The site considered here, on a DUF3842 domain-containing protein, poses a mixed chemical problem. Its helices expose aliphatic side chains among arginines, lysines, glutamines and a glutamate, so a binder must cover nonpolar surface while satisfying the polar groups around it. The starting design is an 82-residue minibinder. All structures and binding outcomes described here come from computational prediction rather than measurement.

Target sequence: MEILVIDGQGGRIGQQLIKAILARYPQVEVTAIGTNSLATSAMLKGGASQGATGENALLVACRRADVILGPLGIVIADALMGEISPAMAVAVGQARARRILIPLNQCDNLVAGVAELPVARLLESAVGELGKLLPPAGGAE

Starting binder sequence: SPENYIKFLEGIELEDENDLIIVESILEEYVEYKYDEEYRERYKKLLKKAKKMLESLDEADDPEDEEAKEEYLKKIEKILNN

Co-folded model of the target and the binder:
């Protein structure tokens, strides 16, 4: 199973996702793609097994991923202060992967029905959704 | 569930400025659960870990991070000194 985390700007959400994923599912490996090198570095520090930076790395990784996690902005052109190009947003949106998106009420994006949750609650929920997609550990339960 | 969420928070290692959003969440949950003896003490333990991390940080490059760090330390000190 190919698990991909994408983030930009400071990489904080991506780093937190990776730390939380690995704390609960230490057996998984996470690939990190940053829109910039600071974001990539933060996600590697969070425990990603490998990482790369930039548009083409994102496009390639999206074609191979089974699950993509990150802030909602990764599917919105010009999001993350312009760090998400239209090509990047299309690649994430058209990937065969299941997408687990953190719905942050930032800039011009409001997500109905999820307002006012603390970020850590959203991270817990995302990790729970990932768990539903993972193969069962140990079999016959 | 409150138990699943506190276990989630207890499982996160607090290391640097990127963890400030987790510290903020712990402070928010303390306000919600400070009248429940078990959860109050567990959140206080998390706040002690957060204090240690915050005290270990150099001055942040981002002014918003530096302001948040100072604010959270003040709130944590007030909670832990009661």

Each variant is made from the running best and compared with it, beginning with the starting design. Substitutions always refer to the binder.

## Variant 1: Y5W/F8V/D19L

In the binder's first helix, Tyr5 lies against target Ala120, Arg121 and Glu124, and Phe8 against Ala20, Leu123 and Glu124. Asp19, in a binder loop, hydrogen-bonds to target Gln16 and forms a salt bridge with Lys19. Y5W/F8V/D19L is predicted to impair binding severely. No reliable complex emerges, perhaps because aromatic packing and a charge pair are disturbed together.

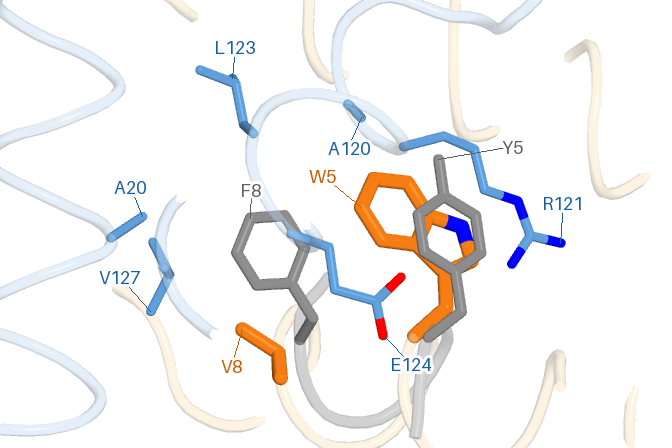
F8V and Y5W overlaid on the earlier pose near target Ala20, Arg121 and Glu124, with old side chains gray, new ones orange and target residues blue. The close-ups each come from a single predicted structure, whose polar contacts are dashed; a bond that most other predictions lack is treated as absent in the text.

## Variant 2: S25I/E29D

S25I/E29D alters the second helix, where Ser25 grazes target Pro118, Val119 and Ala120, and Glu29 pairs with target Arg121. The variant is expected to be a much weaker binder and cannot be placed with confidence. Isoleucine may crowd the target backbone, or the shorter aspartate may fall short of the arginine.

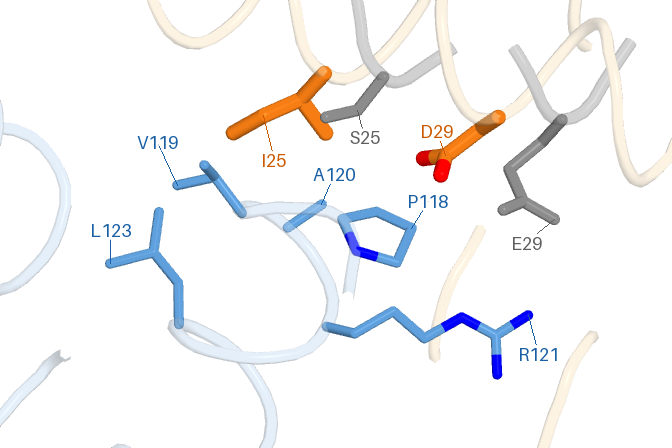
S25I and E29D beside target Pro118, Val119, Ala120 and Arg121.

## Variant 3: D16L/E28P/E29Q

Binder Asp16 and Glu29 form salt bridges with target Lys45 and Arg121, respectively, while Glu28 brushes target Pro118. The predicted effect of D16L/E28P/E29Q is strongly negative, and the binding mode becomes uncertain. Losing the charge pairs could account for this, as could a proline that disrupts the second helix.

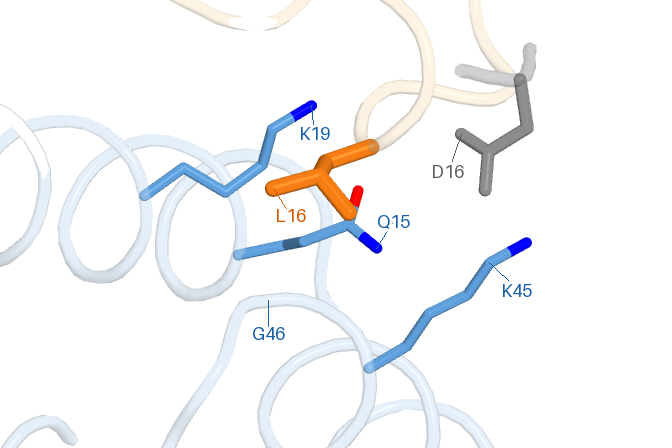
D16L overlaid on the earlier pose near target Gln15, Lys19 and Lys45.

## Variant 4: E32V/D58G

E32V/D58G replaces helical Glu32 and loop residue Asp58, neither of which touches the target consistently. Predicted binding is essentially unchanged. The new residues also make no lasting contact, which probably explains their indifference. The starting design remains the running best.

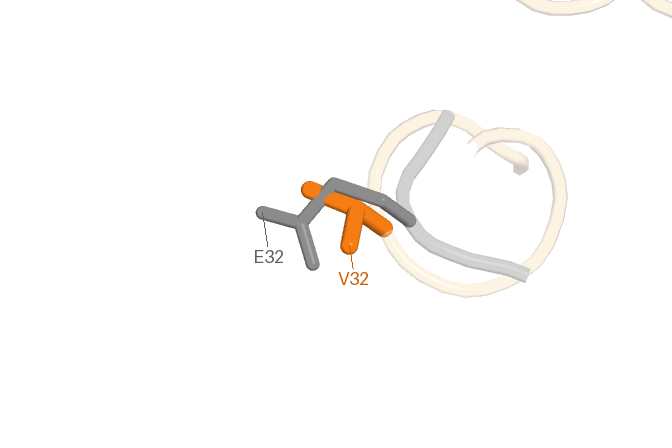
E32V, with no target residue near enough to be drawn.

## Variant 5: N18D

Binder loop residue Asn18 rests against target Arg12 and Gln15, hydrogen-bonding to both, and makes a backbone hydrogen bond to Gln16. N18D is predicted to improve binding and is carried forward. Asp18 keeps the Gln15 and Gln16 interactions and forms salt bridges with target Lys45 and Arg12, though the latter does not persist in later models. The likely gain is a negative charge, added with little change of shape, between basic side chains.

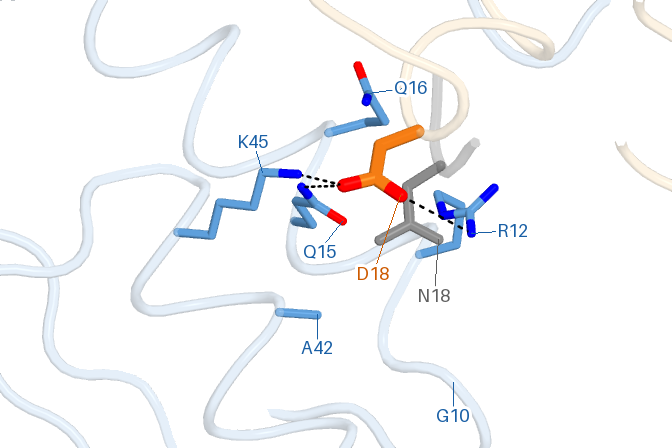
N18D among target Arg12, Gln15, Gln16 and Lys45.

## Variant 6: E13P/I21M/E28M

Binder Glu13 makes a backbone hydrogen bond to target Lys19, Ile21 contacts target Gln16 and Val119, and Glu28 now rests on target Pro118. E13P/I21M/E28M is predicted to bind more tightly and becomes the running best. Pro13 keeps the backbone bond and adds packing against Lys19, Met21 reaches target Arg12, Ile13 and Gln16, and Met28 covers Pro118. A stiffer loop and adaptable nonpolar side chains may both help, but no substitution can be credited alone.

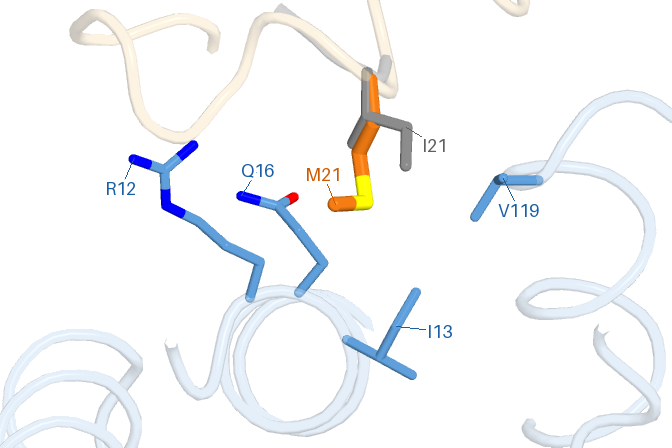
I21M with target Arg12, Ile13, Gln16 and Val119.

## Variant 7: D19Q/I22Y

D19Q/I22Y changes Asp19, the partner of target Gln16 and Lys19, and Ile22, which lightly contacts target Gln16, Ala120 and Leu123. A much weaker binder is expected, and no dependable pose is found. Glutamine cannot sustain a salt bridge, and tyrosine may be too bulky for the space between the target helices.

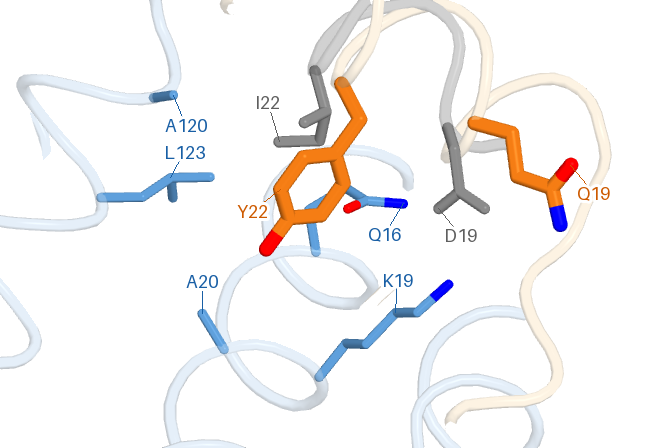
I22Y and D19Q overlaid on the earlier pose near target Gln16, Lys19 and Leu123.

## Variant 8: D18S/D19S/E29Q

Binder Asp18, Asp19 and Glu29 pair with target Lys45, Lys19 and Arg121, respectively. D18S/D19S/E29Q is predicted to impair binding greatly, leaving the complex unresolved. All the replacements can hydrogen-bond, which suggests that polarity alone cannot stand in for this set of charges.

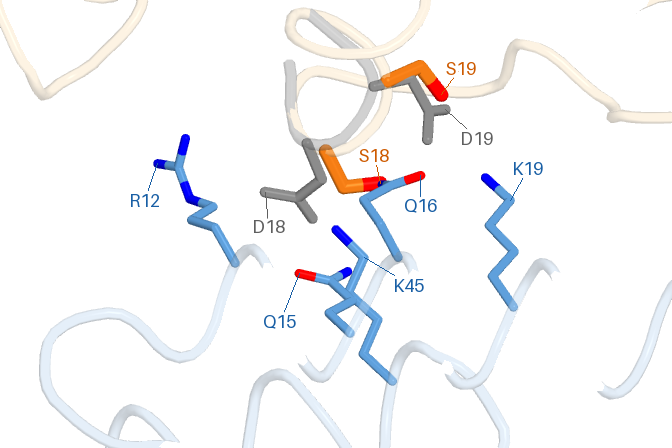
D18S and D19S overlaid on the earlier pose near target Gln16, Lys19 and Lys45.

## Variant 9: D18Q

D18Q replaces the aspartate that engages target Gln15, Gln16 and Lys45 with a longer, neutral amide. The predicted effect is negative. Gln18 retains the packing on Gln15 and the backbone bond to Gln16, and hydrogen-bonds to target Arg12, but loses the Lys45 salt bridge and the Gln15 hydrogen bond. Together with N18D, this points to a preference for a carboxylate over an amide.

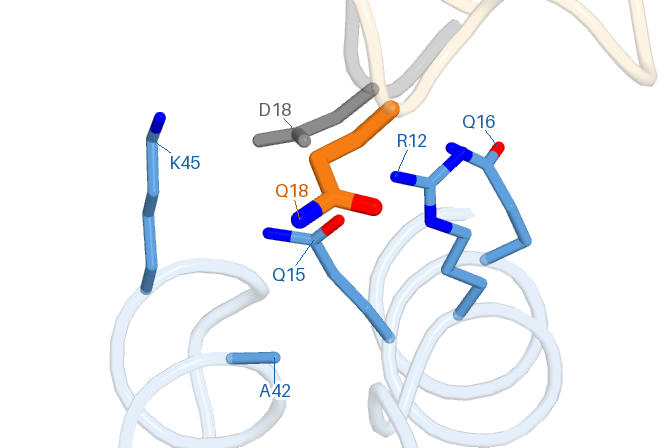
D18Q near target Arg12, Gln15 and Lys45.

## Variant 10: Y5Q/D18R

Binder Tyr5 covers target Ala120, Arg121 and Glu124 and here hydrogen-bonds to the Arg121 backbone, while Asp18 pairs with target Lys45. Y5Q/D18R is predicted to bind more weakly. Gln5 touches only Arg121, and Arg18 lies against target Gln15 and Ala42 without a salt bridge. Reduced coverage and a cation among basic residues probably outweigh new packing by binder Leu9 on Ala120 and Glu29 on Arg121.

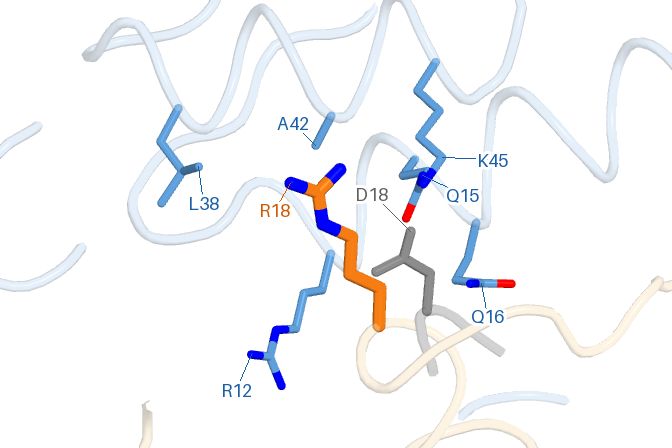
D18R near target Arg12, Gln15, Ala42 and Lys45.

## Variant 11: N4H/Y5W/M28I

Binder Asn4 skims target Glu124, Tyr5 spans target Ala120, Arg121 and Glu124, and Met28 sits on target Pro118. N4H/Y5W/M28I is expected to be a far weaker binder. Yet His4 hydrogen-bonds to Glu124, Ile28 stays on Pro118, binder Met21 gains target Val119, and binder Glu29 and Glu32 add contacts with Arg121. Trp5 loses Ala120 and the bond to the Arg121 backbone, but the contacts do not explain so large a decline.

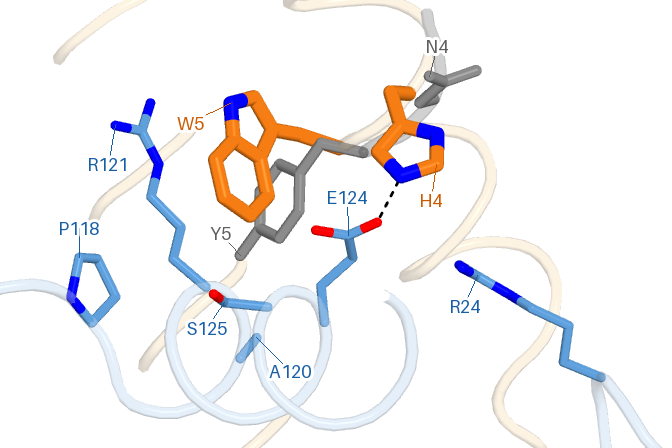
Y5W and N4H beside target Ala120, Arg121 and Glu124.

## Variant 12: N4Y/F8H/E29Q

Binder Phe8 now nestles among target Ala20, Ala120, Leu123, Glu124 and Val127, while Asn4 borders Glu124 and Glu29 pairs with target Arg121. For N4Y/F8H/E29Q the predicted effect is strongly negative, with no trustworthy placement. Polar histidine probably suits this largely hydrophobic patch poorly, although the other substitutions may contribute.

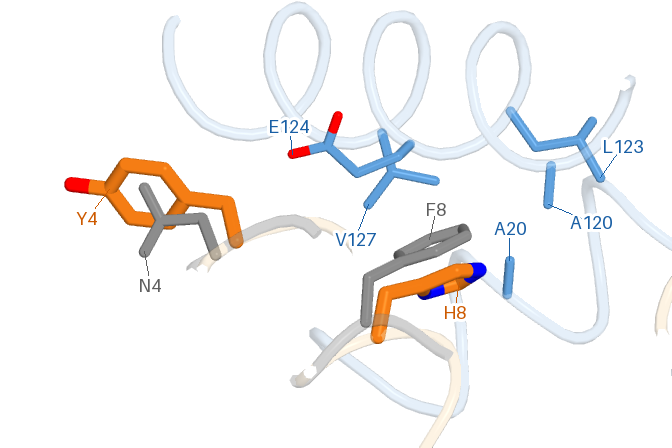
F8H and N4Y overlaid on the earlier pose near target Ala20, Leu123, Glu124 and Val127.

## Variant 13: E15R/I22K/M28H

Binder Glu15 pairs with target Lys19, Ile22 lies close to target Gln16, Ala120 and Leu123, and Met28 covers target Pro118. E15R/I22K/M28H is predicted to bind far more weakly, and its contacts cannot be assigned. Added positive charge is plausibly unwelcome on an already basic surface.

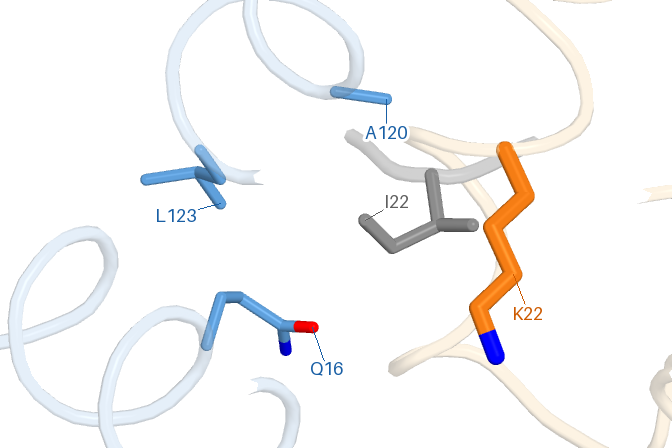
I22K with target Gln16, Ala120 and Leu123.

## Variant 14: I22K

I22K alone replaces the isoleucine bordering target Gln16, Ala120 and Leu123. It is predicted to impair binding severely, again without a credible pose, so it could by itself account for the preceding result. Despite its light contacts, position 22 seems to occupy a confined space where a charge would be costly to bury.

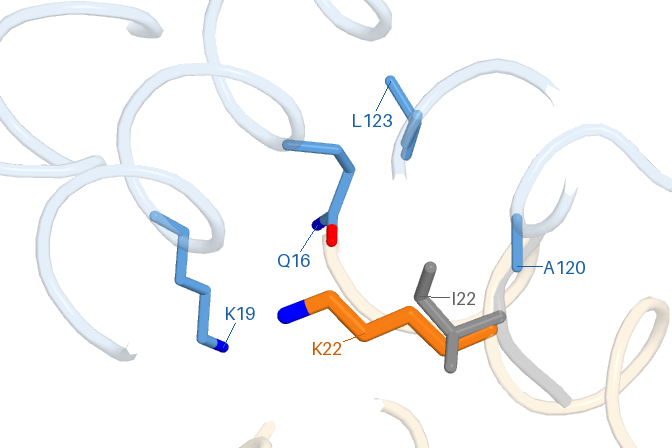
I22K overlaid on the earlier pose near target Gln16, Lys19, Ala120 and Leu123.

## Variant 15: D19M

D19M puts a nonpolar side chain in place of the carboxylate that bonds to target Gln16 and Lys19. The variant is expected to be a much weaker binder, and no settled complex is obtained. Because the substitution stands alone, it implicates Asp19 directly, most likely through its combined hydrogen bond and salt bridge.

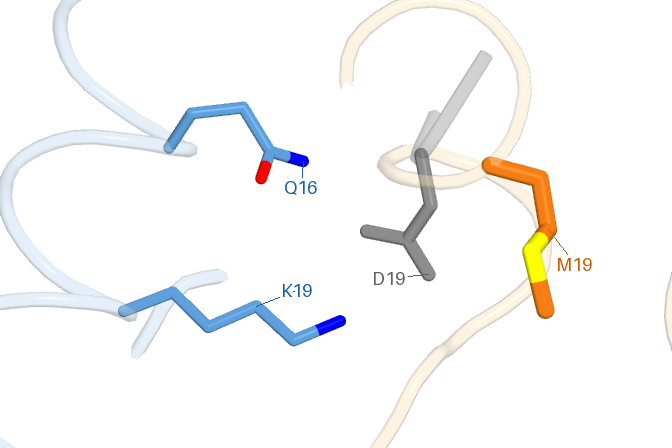
D19M overlaid on the earlier pose beside target Gln16 and Lys19.

## Variant 16: Y5F/F8L

Y5F/F8L removes the Tyr5 hydroxyl, near the target Arg121 backbone, and the Phe8 ring, which extends from target Ala20 to Val127. The predicted effect is negative. Phe5 keeps its packing but loses the hydrogen bond, and Leu8 retains only target Ala20 and Glu124. Binder Ile12 gains contact with Ala20, but probably cannot make up for an underfilled hydrophobic patch.

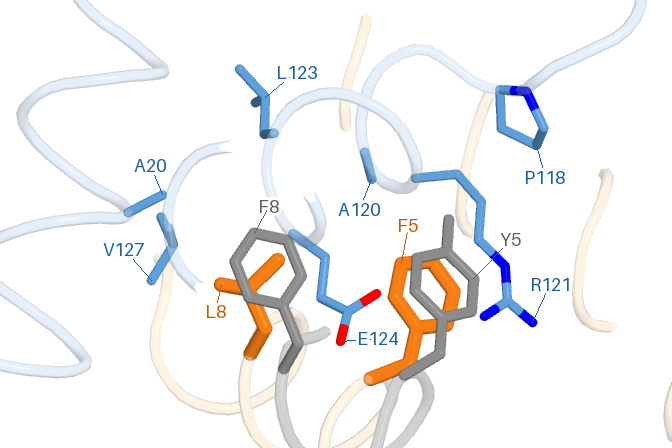
F8L and Y5F with target Ala20, Arg121, Leu123 and Val127.

## Variant 17: Y5M/I12L

Binder Tyr5 lies across target Ala120, Arg121 and Glu124, whereas loop residue Ile12 only grazes target Lys19 and Ala20. Y5M/I12L is expected to be a stronger binder and becomes the running best. Met5 preserves the packing without the hydrogen bond, Leu12 settles on Ala20, and binder Glu29 packs against Arg121. Binder Pro13 and Glu15 lose their contacts with Lys19. A better nonpolar fit may outweigh these losses, though the share of each substitution is unknown.

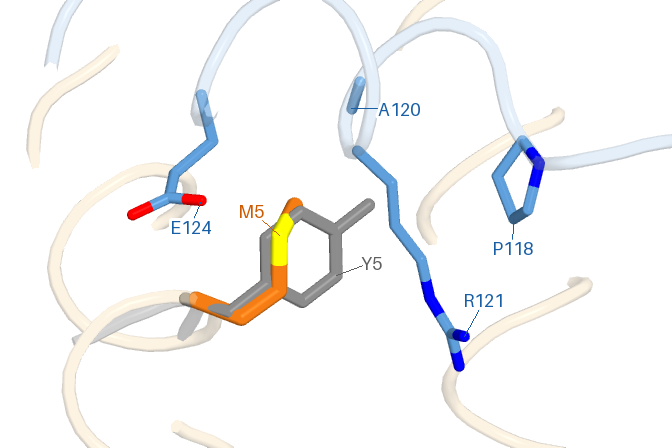
Y5M against target Ala120, Arg121 and Glu124.

## Variant 18: D19T/S25A

Binder Ser25 now hydrogen-bonds to the backbone of target Val119 and Ala120, and Asp19 still engages target Gln16 and Lys19. D19T/S25A is predicted to bind much more weakly, with no well-defined pose. Loss of the serine hydroxyl may matter, but replacing Asp19 could be enough.

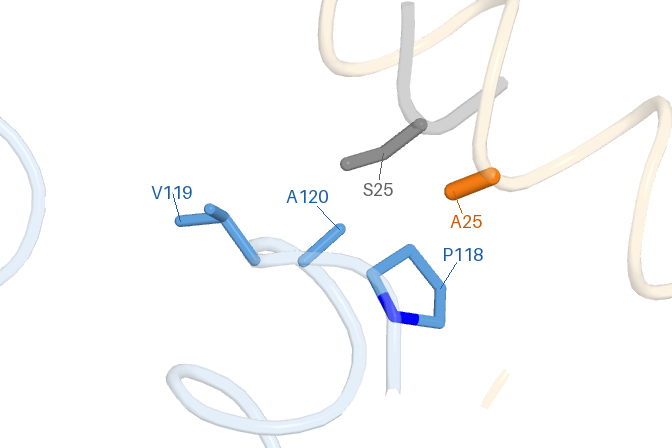
S25A beside target Pro118, Val119 and Ala120.

## Variant 19: P2N/M5Y/E71K

P2N/M5Y/E71K restores tyrosine where Met5 contacts target Ala120, Arg121 and Glu124, and changes Pro2 and Glu71, which lack stable target contacts. It is predicted to impair binding. Asn2 hydrogen-bonds to Arg121, Tyr5 regains its bond to that residue's backbone, and binder Glu15 again pairs with target Lys19. These gains leave the decline unexplained, although it is compatible with a preference for Met5.

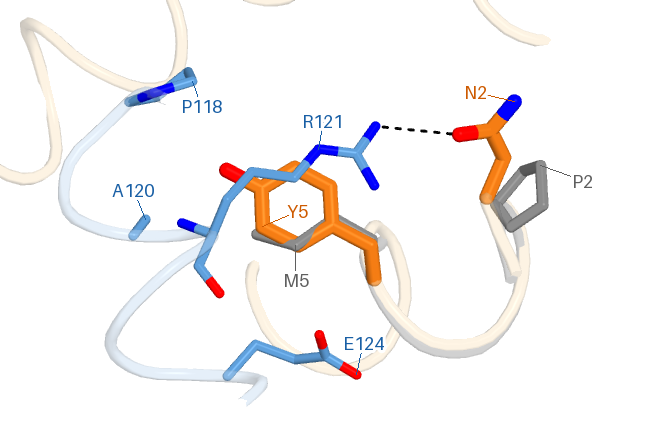
M5Y and P2N near target Ala120, Arg121 and Glu124.

## The final design and the preferences of the site

The best design overall is variant 17, which carries Y5M/I12L/E13P/N18D/I21M/E28M. It is predicted to bind much more tightly than the starting design, through a confidently modelled interface.

Final binder sequence: SPENMIKFLEGLPLEDEDDLMIVESILMEYVEYKYDEEYRERYKKLLKKAKKMLESLDEADDPEDEEAKEEYLKKIEKILNN

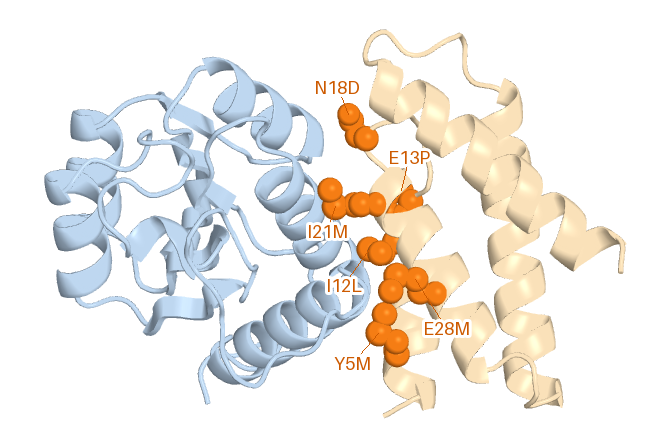
The final complex, with the target pale blue, the binder pale orange and side chains that differ from the start as orange spheres.

The predictions favor carboxylates facing the target's basic residues. The clearest evidence concerns binder Asp18, which engages target Gln15 and Lys45, and Asp19, which engages target Gln16 and Lys19. Binder Asp16 also pairs with Lys45, Glu29 with target Arg121, and Asp62 and Asp65 with target Arg12, although none of these is tested alone.

Alongside these charges, the predictions favor closely fitted nonpolar side chains: Phe8 on the patch around target Leu123 and Val127, and Ile22 between the target helices. Methionines at binder positions 5, 21 and 28 and leucine at 12 belong to favorable combinations, while the small Ser25 offers a hydroxyl to the target backbone.

The models argue against neutralizing the interface acids and against lysine at position 22. Less directly, they disfavor a smaller or more polar residue at 8, tryptophan at 5, added bulk at 22 or 25, and proline within the second helix. Extra hydrogen bonds do not reliably improve predicted binding, which appears to depend more on matched charge and side chains of suitable shape.